# Shaping an antibody against a TusA family sulfurtransferase

Our target was a bacterial sulfurtransferase of the TusA family: MSSKDQTDSVKTAPSPSVEAATLVPDVRLDAGLSGCGELTLLIFQAMKQLAPGQTLEVLAYDLAASVDIPAWCRQTRNSLLITDLATRPQRFVIQKQR

Our starting binder was an antibody Fv, with a heavy chain (HC) and a light chain (LC): VH: QVQLQESGPGLVKPSETLSLTCTVSGGSITSGDYLWGWIRQPPGKGLEWIGSIYGGLIEYYNPSLKSRVTISVDTSKNQFSLKMNSMTAADTAVYYCARAGVEQPGDDEPLILLGFDYWGQGTLVTVSS VL: QSALTQPPSVSGAPGQRVAISCTGSSANIGDDSEFHWYQQLPRTAPKLLIYGNSKRASGVPDRFSGSQSGTSASLVITGLQPEDEADYFCQSTIHSITRIVFGTGTKVTVL

Folding the sequences together gives this model.
């Protein structure tokens, strides 16, 4: 009879779907088909105007956004609160940290 | 010269969605020089900013309304639109669209709003059964 | 809730000076926020009078002037005219252009 400590699935983490349903972002960027450097430039420009704690929703059709946006968040040390890859466009919510 | 014209229904039933469109002539709504806003005024009362769009891409919302408001753009028609869900009698107002200049004083400095210099004539929206 | 408070009304005789205050909440209105002022005649859209704290919009007479001190602003009308009887609104921003706030409004009556 194995320990329940091996079942990491019993530890709760917020579901992205539940967070997406209840979170209303402060600012929205519809990036359309923009990708790569264009996408990160648009995100940088939108985030520059936010105060710490405010949130930016990014809507992106470019499938590379699922790689580029998380990387941008790590590099700039902003929090990626929501990643919803099942919708078209894909949806990301970023929280300004500083 | 720049002109703004609101269009949409003047009567909305409670709990339903308001949909308004602002048609802009004489200037591009995607220009980074301007911010395009929706502002309302209940009869006999003050002005309340609802939300804005900047450069055709970035949407800003009044925190008290943001859960039920969506602003969108149709660049091919040079139009921006307002949708407001779950309308109540308290939402009865004249709805204006307006343009404000935006200035960037330097590459690393925040954008500055220059005031709303062009307004539509406004459209009265009444919420009644 | 408005972060910008104005007196509900002010009045003056023709030729006199009136001043309208716009008091900002220090919690939200920063030192770098700029103030704008609008005149609204009955059943018309607002008209920009003053922008960038003190600059007059095109066609606005020089008897209208604006100023800013800290998180508050003032509109002054000198040489008051009968056509100045209107509602006046101040407006500012929170966090650059991300949030726009209008004042509570002031009715100017010319006696």
């Amino acid at each position: 009879m194995s320990s329940k400590d091996q079942t990491d699935s019993v530890k709760t983490a917020p579901s992205p779907s539940v967070e997406a349903a209840t979170l209303v972002p402060d600012v929205r960027l519809d990036a359309g088909l923009s990708g790569c450097g264009e996408l990160t430039l648009l995100i940088f420009q939108a985030m520059k105007q936010l105060a710490p704690g405010q949130t930016l929703e990014v809507l992106a059709y470019d499938l590379a956004a699922s790689v580029d946006i998380p990387a941008w968040c790590r590099q700039t040390r902003n929090s990626l609160l929501i990643t919803d890859l099942a919708t078209r466009p894909q949806r990301f919510v970023i929280q300004k940290q500083r | 010269q720049v002109q703004l014209q609101e269009s949409g229904p003047g009567l909305v039933k409670p709990s339903e969605t308001l949909s308004l469109t602002c048609t802009v002539s004489g200037g591009s709504i995607t220009s980074g020089d301007y911010l395009w806003g929706w502002i309302r005024q209940p009869p006999g009362k003050g002005l309340e900013w609802i939300g804005s769009i900047y450069g055709g891409l970035i949407e800003y919302y009044n925190p008290s309304l943001k859960s039920r408001v969506t602003i969108s753009v149709d660049t091919s028609k040079n139009q921006f639109s307002l949708k407001m869900n779950s309308m109540t009698a308290a939402d009865t107002a004249v709805y204006y669209c307006a343009r404000a200049g935006v200035e960037q004083p330097g590459d690393d400095e925040p954008l500055i709003l220059l005031g709303f210099d062009y307004w539509g004539q406004g459209t009265l929206v009444t919420v009644s059964s | 809730q408005s972060a910008l408070t104005q007196p509900p009304s002010v009045s003056g005789a023709p030729g006199q000076r009136v001043a309208i205050s716009c008091t900002g909440s220090s919690a939200n209105i920063g030192d770098d926020s700029e103030f704008h002022w609008y005149q609204q005649l009955p059943r018309t859209a607002p008209k920009l009078l003053i922008y960038g704290n003190s600059k007059r919009a095109s066609g606005v007479p020089d008897r209208f002037s604006g100023s800013q001190s800290g998180t508050s602003a003032s509109l002054v009308i000198t040489g008051l005219q009968p056509e100045d009887e209107a509602d006046y609104f101040c407006q500012s921003t929170i966090h650059s252009i991300t949030r726009i706030v209008f004042g509570t409004g002031t009715k100017v009556t010319v006696l």

The site spanned a target strand around Val27 to Asp30, a helix carrying Leu42 to Gln49, and adjoining loops. CDR-H2 paired backbone to backbone with the strand, while CDR-H3 and CDR-L3 met the helix's end. Antibody residues are tagged HC or LC and numbered sequentially along each chain; untagged residues are the target's. Every structure and outcome here came from computation, and none was measured at the bench.

## CDR-H2 along the strand

Round one combined HC Tyr60→Asn and LC Thr98→Ser. The tyrosine had rested against Val27 and hydrogen-bonded to Gln49, which the threonine also touched. The variant showed reduced predicted binding, so the start remained the running best. No reliable pose emerged. Both side chains had shrunk and may have lost packing, but neither could be singled out.

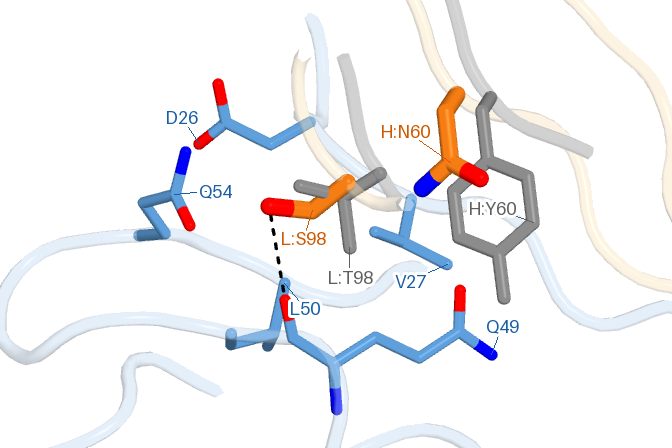
HC Tyr60→Asn and LC Thr98→Ser near target Val27 and Gln49, with old side chains gray, new ones orange and target residues blue. Throughout, dashed lines are the polar contacts of just the one model drawn; the description keeps to bonds found in a majority of the models.

Round two tried HC Tyr60→Phe, removing the hydroxyl from the ring beside Val27 and Gln49. Relative to the running best, this made the modelled interaction far stronger, and it was kept. Phenylalanine packed against both residues, and HC Leu111 gained a backbone hydrogen bond to Gln49. The ring was probably what mattered, and losing the hydroxyl may have freed Gln49 for another partner.

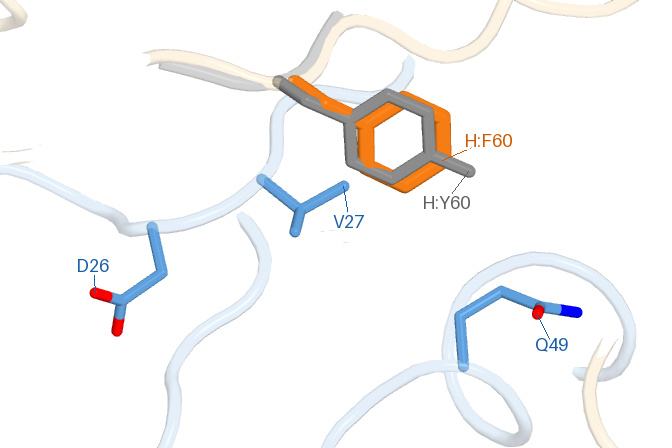
HC Tyr60→Phe with target Asp26, Val27 and Gln49.

Round three made HC Ile58→Val, shortening a side chain that lay against Gln45 and Ala46. The prediction was a far less potent binder, so isoleucine stayed. The complex could not be placed with confidence; perhaps that one extra carbon was needed to fill the space against the helix.

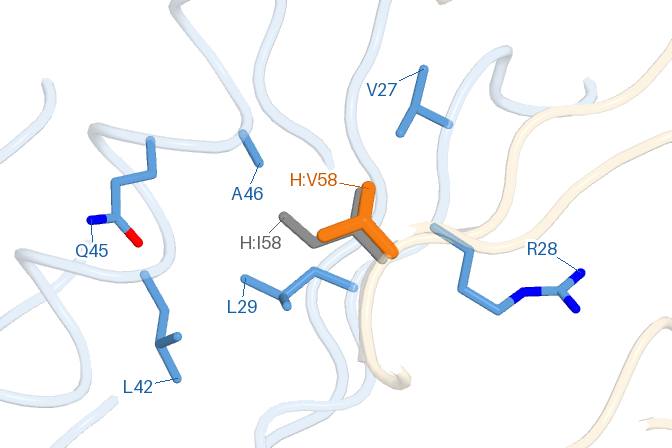
HC Ile58→Val with target Leu29, Leu42, Gln45 and Ala46.

Round four brought HC Leu57→Asp. The leucine had touched Leu42 while its backbone paired with that of Asp30. In simulations of the complex, the variant bound far less favorably than the running best and was dropped. It found no dependable pose. A carboxylate plausibly suited neither the greasy Leu42 nor the acidic Asp30.

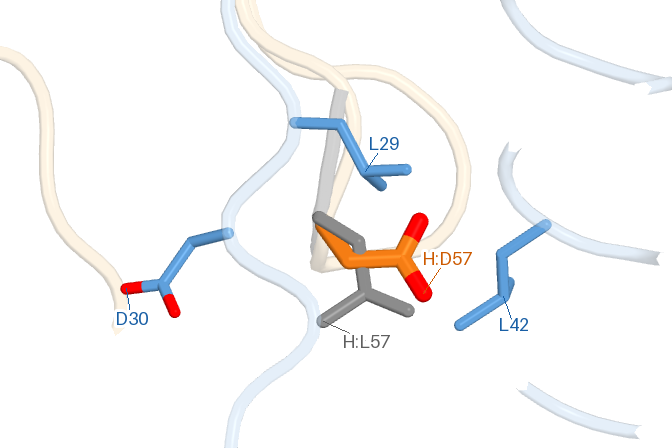
HC Leu57→Asp with target Leu29, Asp30 and Leu42.

## The loops around the helix

Round five tested LC Arg99→Ser, at a CDR-L3 position without lasting target contact. In predicted binding, this left the binder on par with the running best, and it was not adopted. Serine made no steady contact either, which likely explained the indifference.

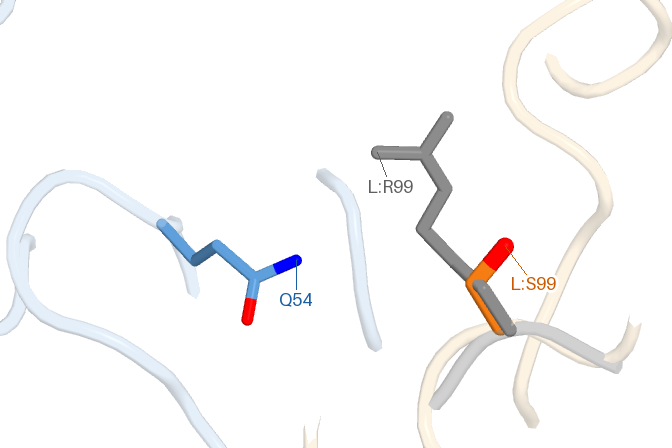
LC Arg99→Ser with target Gln54.

Round six paired HC Gly55→Leu, in CDR-H2, with LC Arg99→Asn. Neither old residue had engaged the target steadily. The pair was predicted to leave the binder better able to bind, and both were carried forward. The leucine grazed Leu42 and Gln45, while the asparagine stayed unengaged. HC Tyr54 now met Gln45, HC Gln104 hydrogen-bonded to Lys48, and LC Ser96 shifted its bond with Gln49 to that residue's backbone. The loops may have settled more snugly, though neither change was tested alone.

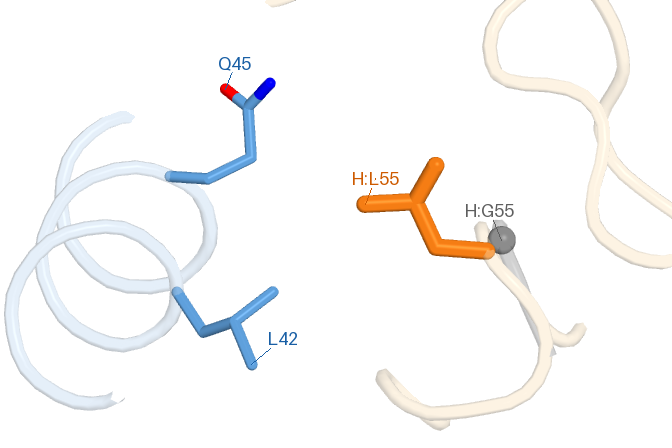
HC Gly55→Leu with target Leu42 and Gln45.

Round seven made LC Thr98→Val, swapping hydroxyl for methyl in a residue touching Val27, Gln49 and Leu50. The variant showed essentially unchanged computed binding, and threonine stayed. Valine lost Leu50, and HC Tyr54 left Gln45, but HC Lys66 gained a hydrogen bond to the Pro25 backbone. The similar branched shape probably made valine tolerable.

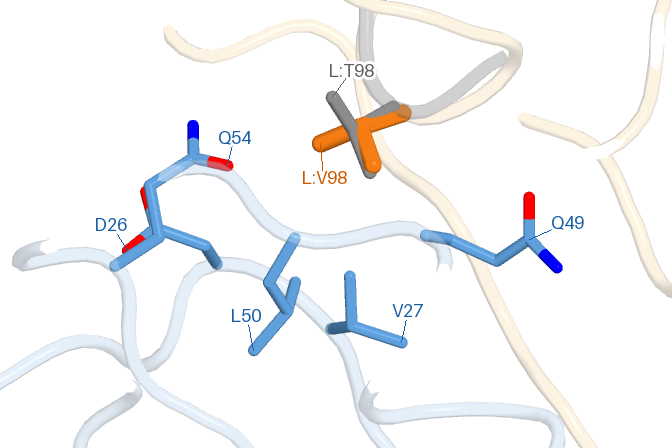
LC Thr98→Val with target Val27, Gln49 and Leu50.

Round eight moved to CDR-H3 with HC Leu111→Lys. The leucine had held Gln49 through packing and a backbone hydrogen bond. Relative to the running best, the change made the predicted interaction far weaker, and it was discarded. Lysine kept both contacts, and LC Ser96 gained a bond to Gln49, but HC Tyr54 and HC Ile58 lost Gln45, and HC Gln104 lost Lys48. A positive charge near Lys48 may have disturbed the fit along the helix.

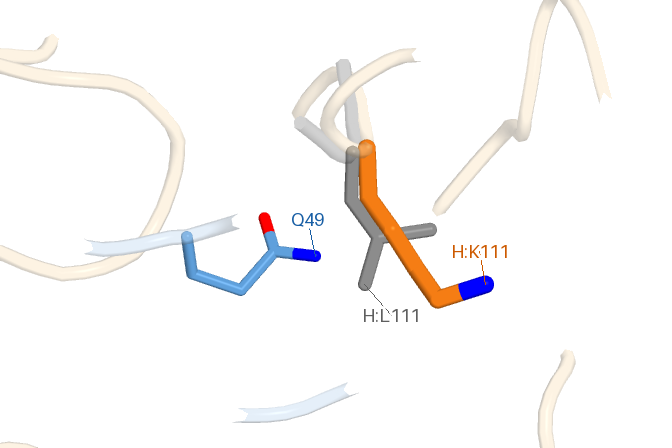
HC Leu111→Lys with target Gln49.

Round nine tried HC Asp107→Asn, neutralizing a residue whose backbone hydrogen-bonded to Lys48. The binder was expected to be about equally potent, and aspartate remained. Asparagine only brushed Phe44 and Lys48, and LC Thr98 slipped off Val27. Apparently neither the charge nor that bond was essential.

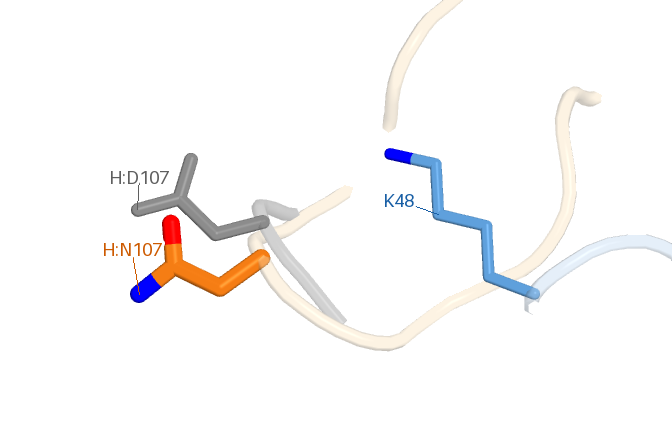
HC Asp107→Asn with target Lys48.

Round ten introduced LC Thr98→Pro, again replacing the threonine against Val27, Gln49 and Leu50. In the modelled complex, this variant bound far less favorably and was rejected. Proline kept Val27 and Gln49, just as valine had, so the contacts did not explain the difference. Its ring may have strained the loop's backbone.

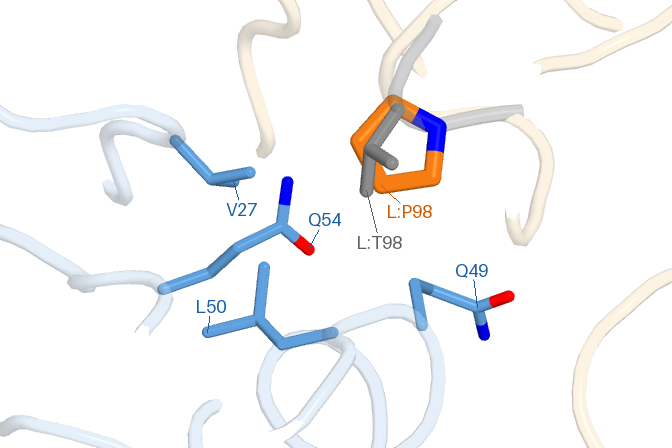
LC Thr98→Pro with target Val27, Gln49 and Leu50.

## Strand, helix and their adjoining loops

Round eleven made HC Leu57→Arg, where leucine still met Leu42 and the Asp30 backbone. In predicted binding, this made the binder superior to the running best, and it was kept. Arginine preserved both contacts and added hydrogen bonds to Ser34 and the Ala31 backbone, although HC Tyr54 lost Gln45. Its long stem likely stood in for leucine while its tip donated hydrogen bonds, neither of which aspartate could do.

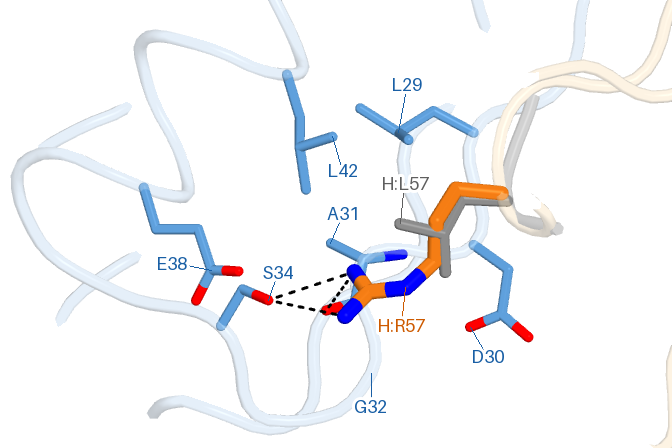
HC Leu57→Arg with target Asp30, Ala31, Ser34 and Leu42.

Round twelve combined HC Arg57→Leu with LC His95→Asn. The arginine had reached Asp30, Ala31, Ser34 and Leu42; the histidine had bonded to the Gln49 backbone and leaned on Leu50 and Ala51. The variant was predicted to be less able to bind and was set aside. Leucine lost Ala31 and Ser34, asparagine retained only Ala51, and LC Ser96 and LC Ile97 lost contacts with Gln49. Undoing the arginine probably contributed, leaving asparagine's share uncertain.

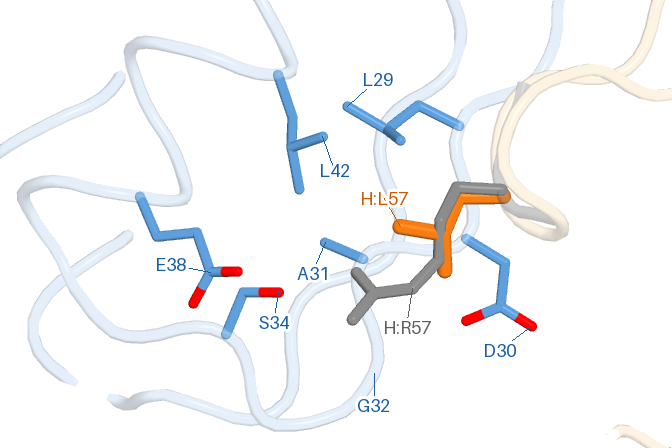
HC Arg57→Leu with target Asp30, Ala31, Ser34 and Leu42.

Round thirteen joined HC Glu109→Asp to LC His95→Tyr. The glutamate had merely skimmed Lys48, while the histidine spanned Gln49 to Ala51. The variant showed about the same predicted binding, and neither change was retained. Aspartate still skimmed Lys48, tyrosine covered all three residues without the hydrogen bond, and HC Pro110 lost Gln49. The broader ring may have compensated for the missing bond.

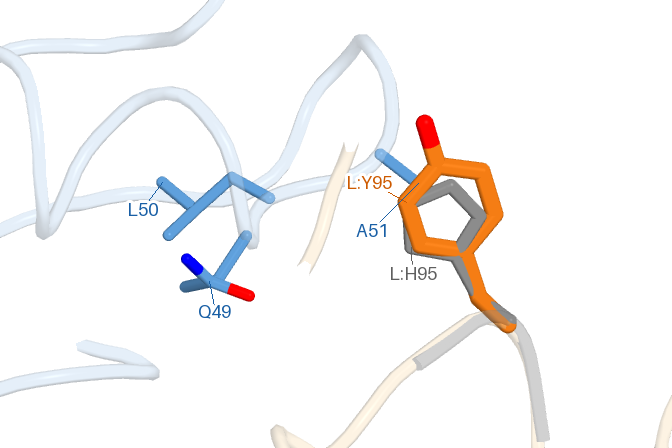
LC His95→Tyr with target Gln49, Leu50 and Ala51.

Round fourteen tested HC Ile58→Phe, enlarging the side chain against Gln45 and Ala46. This made the computed interaction weaker than in the running best, so isoleucine stayed. Phenylalanine additionally reached Leu29 and Leu42, but LC Ile97 came away from Gln49. Taken with valine, this suggested a space sized for isoleucine, where touching more did not mean fitting better.

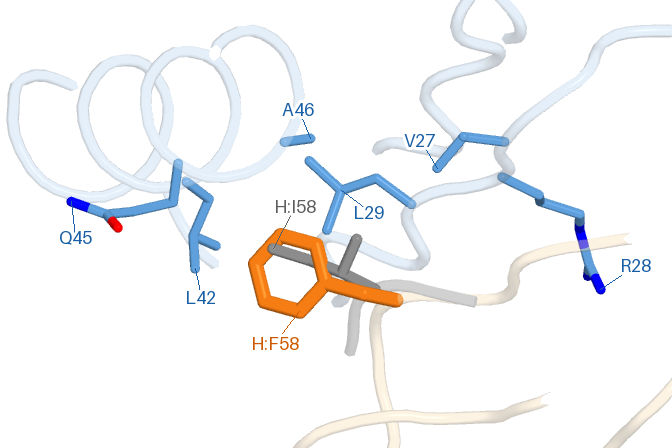
HC Ile58→Phe with target Leu29, Leu42, Gln45 and Ala46.

Round fifteen made HC Gln104→Gly, at a residue hydrogen-bonded to Lys48. The binder was predicted to be about as potent as the running best, which stood. Glycine made no lasting contact. The bond was perhaps worth little because water could satisfy Lys48 just as well.

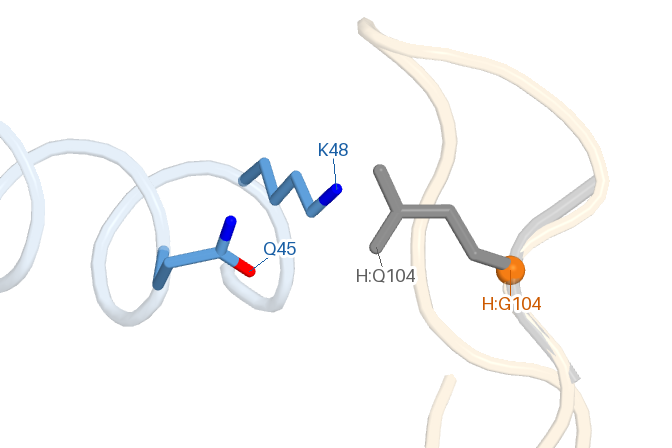
HC Gln104→Gly with target Gln45 and Lys48.

## The whole interface

The overall best came from round eleven and carried HC Gly55→Leu, HC Leu57→Arg, HC Tyr60→Phe and LC Arg99→Asn. Its predicted binding was far better than the start's, with a confidently modelled interface.

Its sequence was: VH: QVQLQESGPGLVKPSETLSLTCTVSGGSITSGDYLWGWIRQPPGKGLEWIGSIYLGRIEFYNPSLKSRVTISVDTSKNQFSLKMNSMTAADTAVYYCARAGVEQPGDDEPLILLGFDYWGQGTLVTVSS VL: QSALTQPPSVSGAPGQRVAISCTGSSANIGDDSEFHWYQQLPRTAPKLLIYGNSKRASGVPDRFSGSQSGTSASLVITGLQPEDEADYFCQSTIHSITNIVFGTGTKVTVL

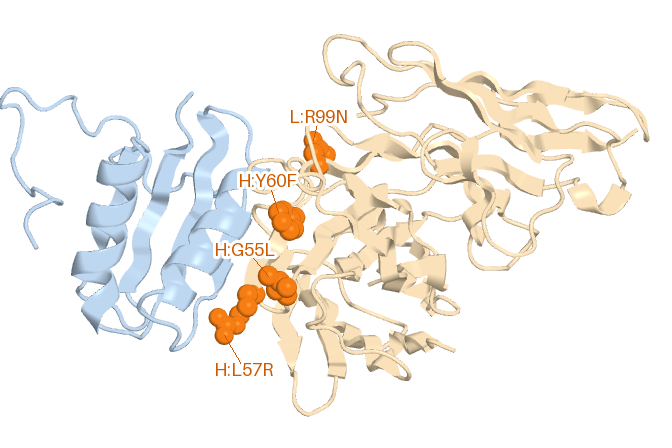
The final complex, with the target pale blue, the binder pale orange and side chains differing from the start as orange spheres.

So what did this target want? The predictions favored CDR-H2 paired with the strand, with salt bridges from HC Glu59 to Arg28 and framework HC Lys66 to Asp26, though neither was varied. They favored a long hydrogen-bond donor, arginine, at HC 57, isoleucine's shape at HC 58, and a nonpolar ring at HC 60. Around Gln49, they favored leucine at HC 111, a small branched residue at LC 98 and possibly a ring at LC 95. Leucine at HC 55 was favored only as part of a pair, and individual bonds to Lys48 seemed dispensable.

The things to avoid, by these predictions, were aspartate at HC 57, a smaller or bulkier residue at HC 58, lysine at HC 111, proline at LC 98, and probably loss of the ring at HC 60.